Shaping a Minibinder Against a Maribacter DUF2141 Protein

An isoleucine projects from a loop of the target, a DUF2141 domain-containing protein from Maribacter, and both helices of a 64-residue minibinder gathered around it in the starting model. Every structure and outcome below is a computed prediction, with no experimental measurement behind it.

Target sequence: MNNIFFALFIFFVCFVNAQEQHLSAQINGINSNEGKILYTIFSGKEGFPNDVDKAIKSGKILIENGGASIEIDLPKGEYAIMVFHDEDDNDELKTNWIGMPKEGVGNSNNHKGIPSYKKSVFKLIEDKSIVIELWYM

Starting binder: EEELSEEELEEIKEDFMEDFEELMEQYEKNGGRFPYFGSPPVSLPELILYFFFMFRFYLRKVAQ

Backbone model:
Amino acid sequence: MNNIFFALFIFFVCFVNAQEQHLSAQINGINSNEGKILYTIFSGKEGFPNDVDKAIKSGKILIENGGASIEIDLPKGEYAIMVFHDEDDNDELKTNWIGMPKEGVGNSNNHKGIPSYKKSVFKLIEDKSIVIELWYM
Amino acid sequence: EEELSEEELEEIKEDFMEDFEELMEQYEKNGGRFPYFGSPPVSLPELILYFFFMFRFYLRKVAQ
Repeated sequence: MNNIFFALFIFFVCFVNAQEQHLSAQINGINSNEGKILYTIFSGKEGFPNDVDKAIKSGKILIENGGASIEIDLPKGEYAIMVFHDEDDNDELKTNWIGMPKEGVGNSNNHKGIPSYKKSVFKLIEDKSIVIELWYM
Repeated sequence: EEELSEEELEEIKEDFMEDFEELMEQYEKNGGRFPYFGSPPVSLPELILYFFFMFRFYLRKVAQ
């Protein structure tokens, strides 16, 4: 009884994982090891770029030796990634008095300017490696 | 000094306005927040300043 349940559980987990593709996103341009990298992944325009409740995934990445990476398995589809360097480790993007970001930001297609889903979206149809370059205003 | 043609300037305006219009659609849905993870709500005057600052940024990134 217990062996057959364990086998069915293992089979179910393996089957679900076979439908996913591995995404590796290397974060470059990190100017210090202070704080962490925050990221948010969207599978559609809704909530992009800043409503984490509409994101399919969000997370925090430790910075090691000036580097960080997002390693995640996702179903085939279209995604957009927003990234910023939380230098103060307060889970918030530091801004100046008019609300402009003071910390590094980036996205999945390295569009510089106003965040745009159209300009950040990429297709994940097989295992994929991308590079996200942080930039500062 | 580098000079932008009228065609280049018009392309920059269109590119900026496309991005800004997309932002405005989400801004209204996202509780009036700037388009960055964790940013606080922003007032209308701050959004207007953001508009002009970002337009200047679009001009600079082409002139580089």

That isoleucine, target I114, met binder F16, D19, F20 and L23 from the first helix and Y50 and M54 from the second. The connecting loop laid binder Y36 and F37 on a patch containing target F84, L93 and P101. Each trial was compared with the parent sequence, meaning the best design up to that point.

Trial 1 made P45F in the second helix, and the target was predicted to find the variant an essentially unchanged partner. Neither proline nor phenylalanine touched the target consistently, so the added ring apparently had nothing to engage. The substitution was not kept.

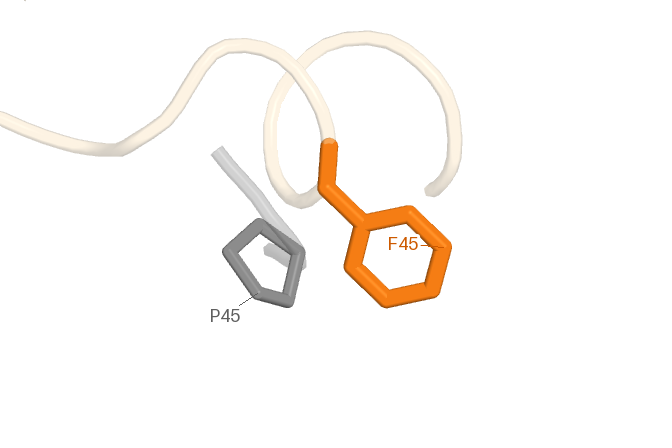
P45F is shown with the old side chain in gray and the new in orange, with no target residue (blue in other close-ups) near enough to draw. The close-ups each come from a single predicted structure, whose polar contacts are dashed; only those that persist from model to model count as bonds in the text.

Under Q26H, in trial 2, the predicted affinity hardly moved. The first-helix glutamine had hydrogen-bonded to the backbone of target K45 and G47. Histidine instead rested against target G47 and P49 and bonded to F48 and N50. One set of contacts seemed to compensate for the other, and the parent sequence stood.

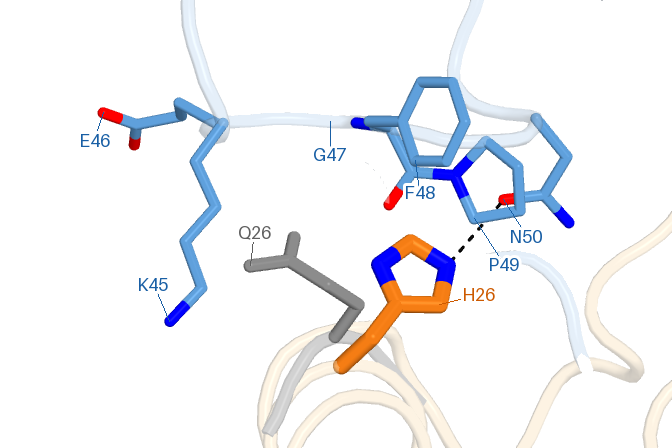
Q26H is shown beside target residues K45 through N50.

With F37V, in trial 3, modelled binding weakened sharply. The loop phenylalanine had lain against target F84, whereas the variant could not be placed reliably. The starting interface may have depended on that ring to settle the loop, and the variant was dropped.

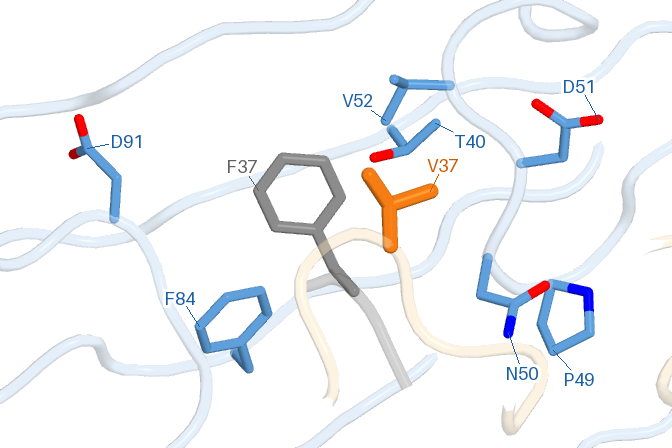
F37V is overlaid on the parent pose near target N50, V52 and F84.

In trial 4, the Y58Q variant was predicted to bind about as tightly as the parent sequence. Like tyrosine, glutamine reached from the second helix to touch target G113 and hydrogen-bond to the I114 backbone, suggesting that the ring was dispensable. Tyrosine stayed.

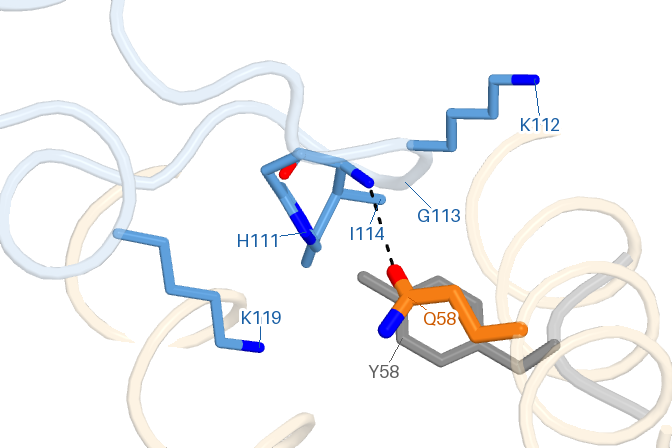
Y58Q is shown with target H111, G113 and I114.

F34H/Y50I/F57K, in trial 5, was computed to be strongly unfavorable for binding. Binder F34 in the loop had touched target G99. On the second helix, Y50 had covered target M100 and I114, and F57 had met target K112, G113 and W135. The rejected variant had no dependable pose. Lost hydrophobic packing was a plausible cause, but no single substitution could be blamed.

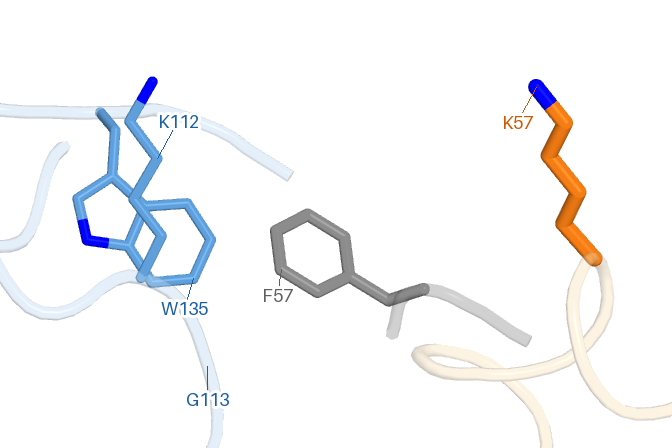
F57K is overlaid on the parent pose beside target K112, G113 and W135.

Trial 6 introduced D15E/F34M/E46Q, and the target was expected to find this binder a tighter partner. In the first helix, E15 exchanged a salt bridge with target K119 for a backbone hydrogen bond. In the loop, M34 traded contact with target G99 for a backbone hydrogen bond to target N50. In the second helix, E46 had only grazed target W97 and I98, while Q46 packed against both and bonded to the W97 backbone. A neutral amide may suit that hydrophobic pair better than a charge, although its contribution was not isolated. All three substitutions entered the parent sequence.

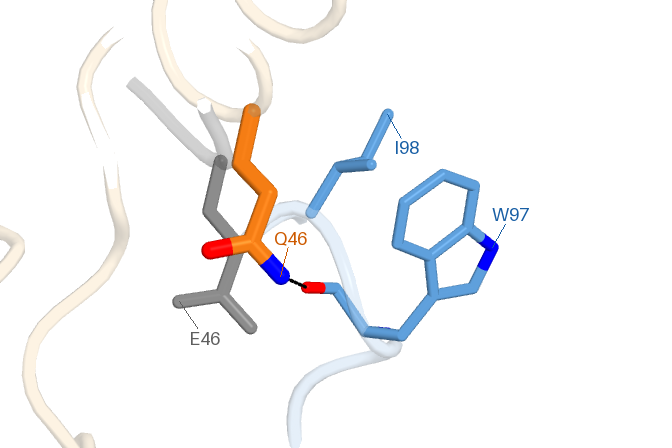
E46Q is shown beside target W97 and I98.

Under F37A/F57L/Y58F, in trial 7, the computed affinity moved downward. Binder F37 by now occupied a pocket that included target L38, T40, V52 and F84, which alanine scarcely reached. Binder L57 kept target W135 and M137 but lost G113, and position 58 shifted from target H111 to K112. Reduced packing may have mattered, but the effects could not be separated, and the set was discarded.

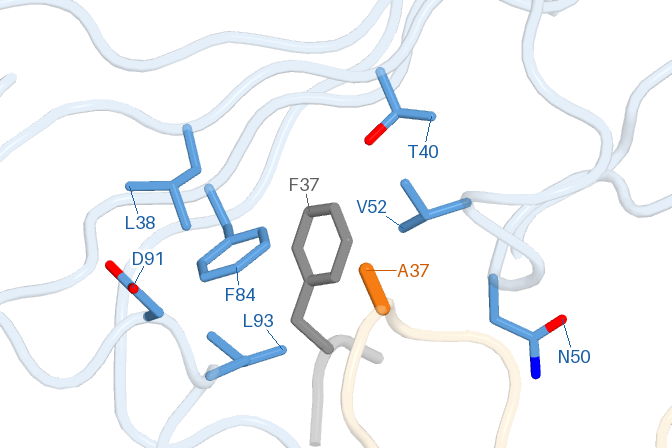
F37A is shown among target L38, T40, V52, F84 and L93.

With L23F, in trial 8, predicted binding held steady. Both side chains reached from the first helix to target I114, so the position seemed to accept extra hydrophobic bulk without profiting from it. Leucine was retained.

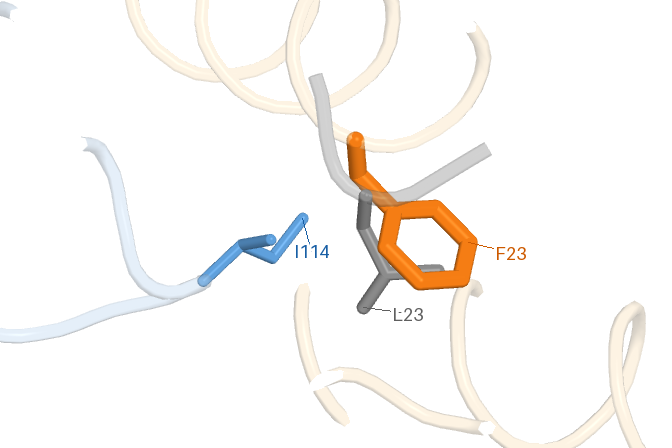
L23F is shown next to target I114.

The F16L/Y36R/Q46A variant of trial 9 was predicted to bind far less tightly than the parent sequence. Binder F16 had touched target I114, Y36 had nestled among target F84, L93, T95, P101 and P115, and Q46 had engaged target W97 and I98. No reliable pose emerged, and the variant was set aside. Arginine's charge probably suited that largely nonpolar patch poorly, though the two shortened side chains could also have contributed.

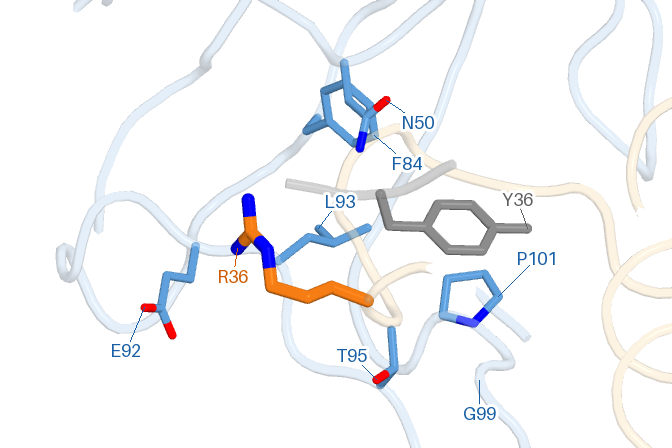
Y36R is overlaid on the parent pose near target F84, L93, T95 and P101.

Q46W, in trial 10, was unfavorable for modelled binding. Tryptophan still met target W97 and I98, but the hydrogen bond moved from the W97 backbone to that of I98. Elsewhere, binder E18 lost its salt bridge to target K118, and binder F20 left target I114. The bulky ring may have nudged the whole binder, and glutamine stayed.

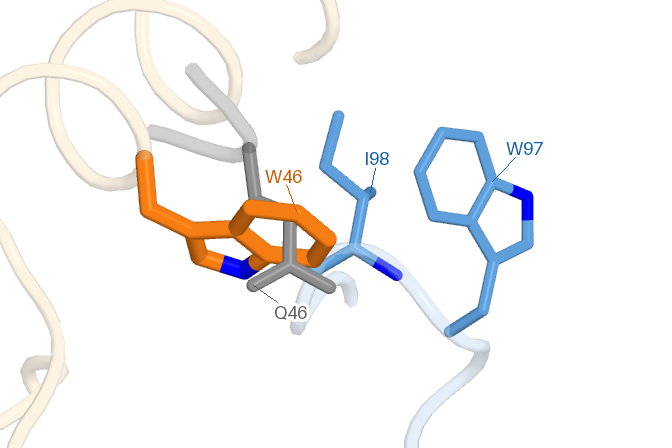
Q46W is shown with target W97 and I98.

When E25D/F37V/G38H was engineered into the binder in trial 11, the target was predicted to find it much the same partner. The shorter D25 in the first helix lost the salt bridge to target K45. In the loop, V37 kept only target F84, while H38 gained packing against target E92. Valine was thus tolerated here, unlike in trial 3, though gains and losses may have cancelled. The parent sequence was unchanged.

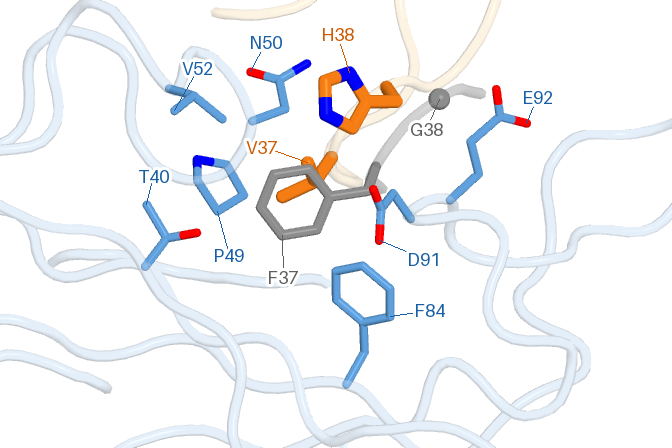
F37V/G38H is shown near target N50, V52, F84 and E92.

Under Q46M, in trial 12, the expected affinity stayed about level. Methionine preserved the packing against target W97 and I98 without the hydrogen bond, suggesting that a flexible, uncharged side chain of similar size was sufficient. It was not adopted.

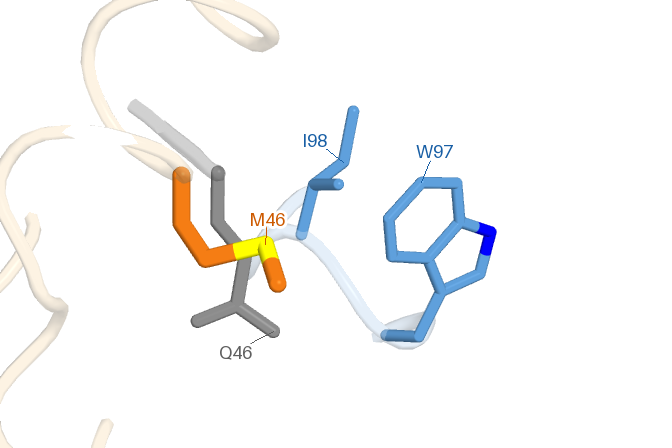
Q46M is shown alongside target W97 and I98.

With E22N/P35W/G38N, in trial 13, predicted binding weakened greatly. Binder E22 in the first helix had hydrogen-bonded to target S116 and the Y117 backbone. In the loop, P35 had fitted against target P49 and P115, and G38 had brushed target E92. The discarded variant gave no trustworthy placement. Replacing proline and glycine could have reshaped the loop, and asparagine may have been too short for the glutamate's bonds.

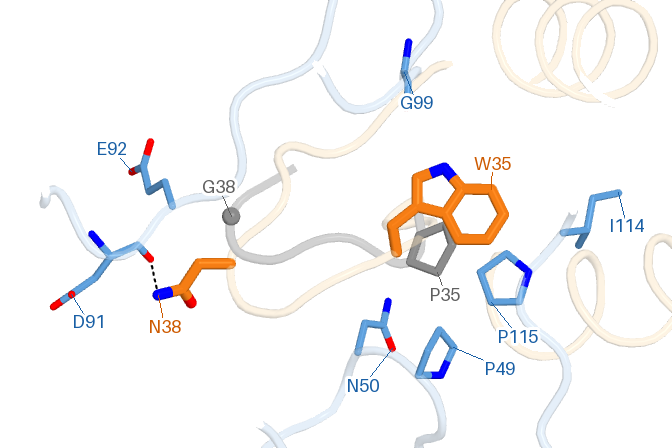
P35W/G38N is shown near target P49, E92 and P115.

In trial 14, the K61E variant was computed to bind more tightly than the parent sequence. Near the end of the second helix, lysine had lain against target K112, bringing like charges together. Glutamate kept the contact and added a salt bridge, probably turning repulsion into attraction. K61E was carried forward.

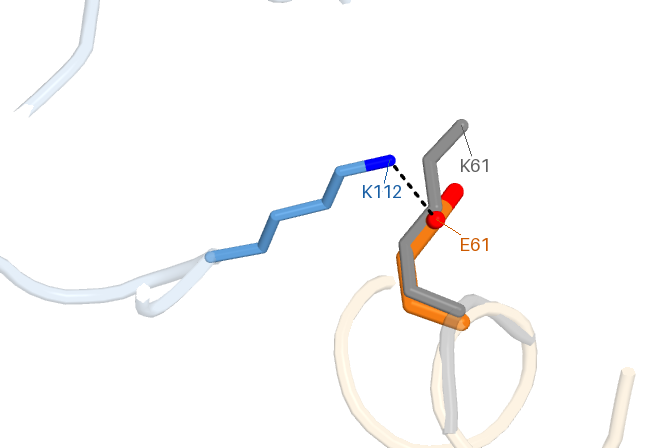
K61E is shown beside target K112.

Y36S, in trial 15, was predicted to be highly unfavorable for binding. Serine kept the backbone hydrogen bond to target N50 but lost all packing against target F84, L93, T95, P101 and P115. This lone substitution pointed to the tyrosine ring as an anchor for the loop, and Y36 remained.

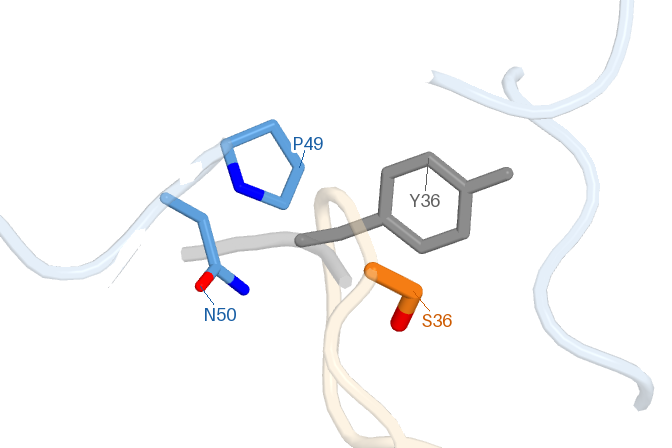
Y36S is shown near target P49 and N50, with the parent overlaid on the variant's pose.

Trial 16 made Y50W, and the target was expected to find the variant a much looser partner. Tryptophan touched target G99, M100 and I114 just as tyrosine had, so the local contacts did not explain the loss. Binder Y36, however, lost target N50 and F84, hinting that a differently shaped ring disturbed the loop's seating. Tyrosine was kept.

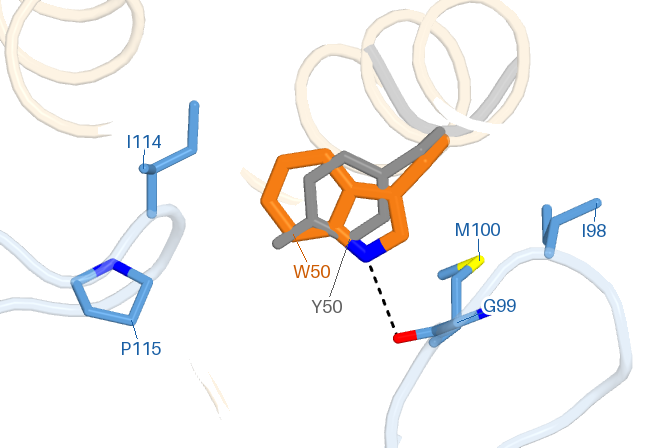
Y50W is shown with target G99, M100 and I114.

Under E22W/L23I/Q26L, in trial 17, the modelled affinity fell. Along the first helix, W22 gave up the hydrogen bonds to target S116 and Y117 for contacts with target K45 and F48. Binder I23 still met target I114, and position 26 remained peripheral. Binder E18 also lost its salt bridges to target K118 and K119. The disrupted polar network was a likely cause, and none of the substitutions was kept.

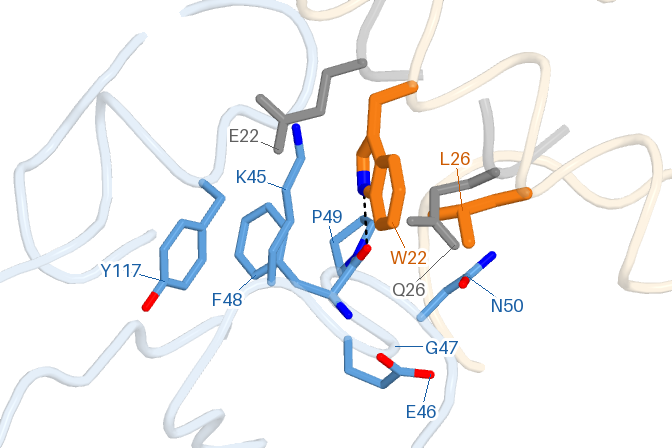
E22W/Q26L is shown near target K45, F48, P49 and Y117.

With Y50I, in trial 18, predicted binding weakened severely. Tyrosine had spanned target G99, M100 and I114, whereas the rejected variant found no convincing pose. Since a larger ring had also fared badly, this site appeared to require a particular shape as well as hydrophobicity.

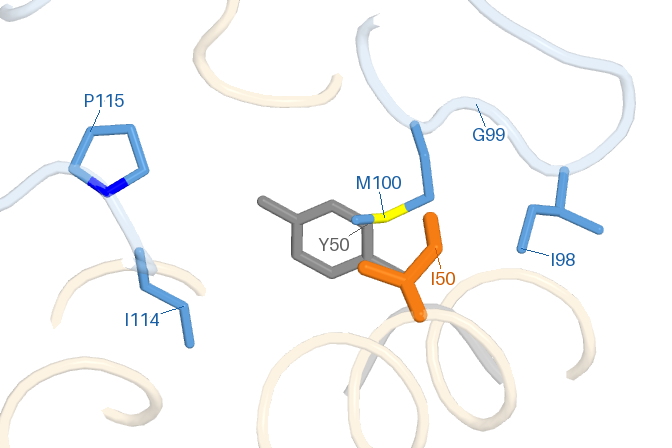
Y50I is overlaid on the parent pose near target G99, M100 and I114.

In trial 19, the F37V variant was predicted to bind more tightly than the parent sequence. Valine retained packing against target N50 and F84 and the backbone hydrogen bond with target L93, while giving up target L38, T40, V52 and E92. These contacts did not explain the gain. The same substitution had badly hurt the starting design, so the changes adopted since then apparently altered what this position needed. F37V was kept.

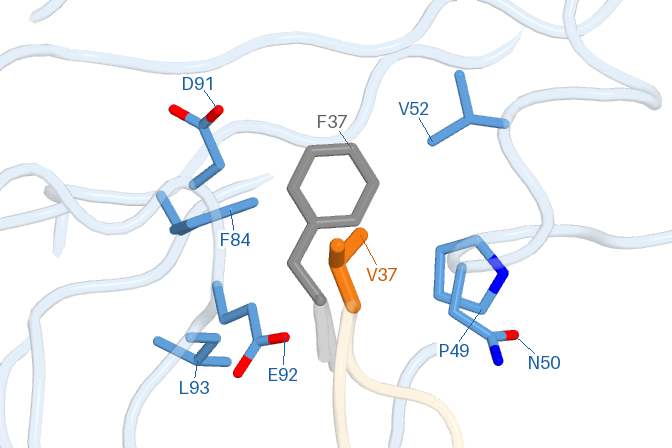
F37V is shown with target N50, V52, F84 and L93.

The best design carried D15E/F34M/F37V/E46Q/K61E and was predicted to bind far better than the starting binder, with a confidently modelled interface.

Final binder: EEELSEEELEEIKEEFMEDFEELMEQYEKNGGRMPYVGSPPVSLPQLILYFFFMFRFYLREVAQ

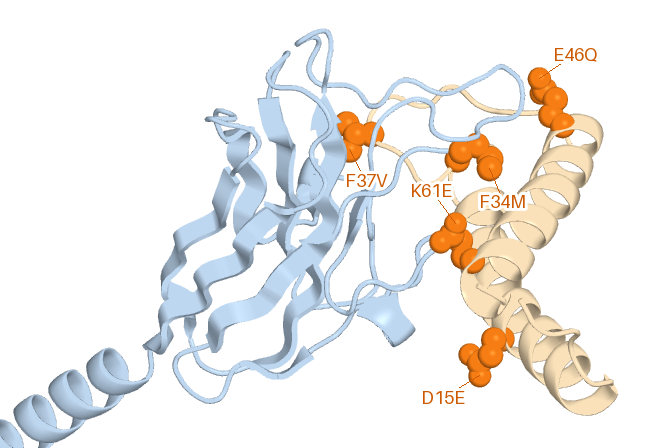
The final complex is shown with the target in pale blue, the binder in pale orange and the substituted side chains as orange spheres.

The predictions favored a binder that surrounded target I114 with hydrophobic side chains and kept two tyrosines, Y36 against target L93, P101 and P115, and Y50 across target G99, M100 and I114. They also favored an uncharged, medium-sized residue at binder position 46 beside target W97 and I98, and glutamate at 61 opposite target K112. The best design retained first-helix acids facing target S116, K118 and K119, although these were never tested singly. Binder positions 23, 26, 45 and 58 each tolerated a replacement. The changes to avoid, by these predictions, were replacing Y36 or Y50, placing a bulky ring at 46, and leaving a positive charge at 61. Valine was preferred at 37 only after the rest of the interface had changed, so a substitution rejected in one parent sequence can deserve another trial in the next.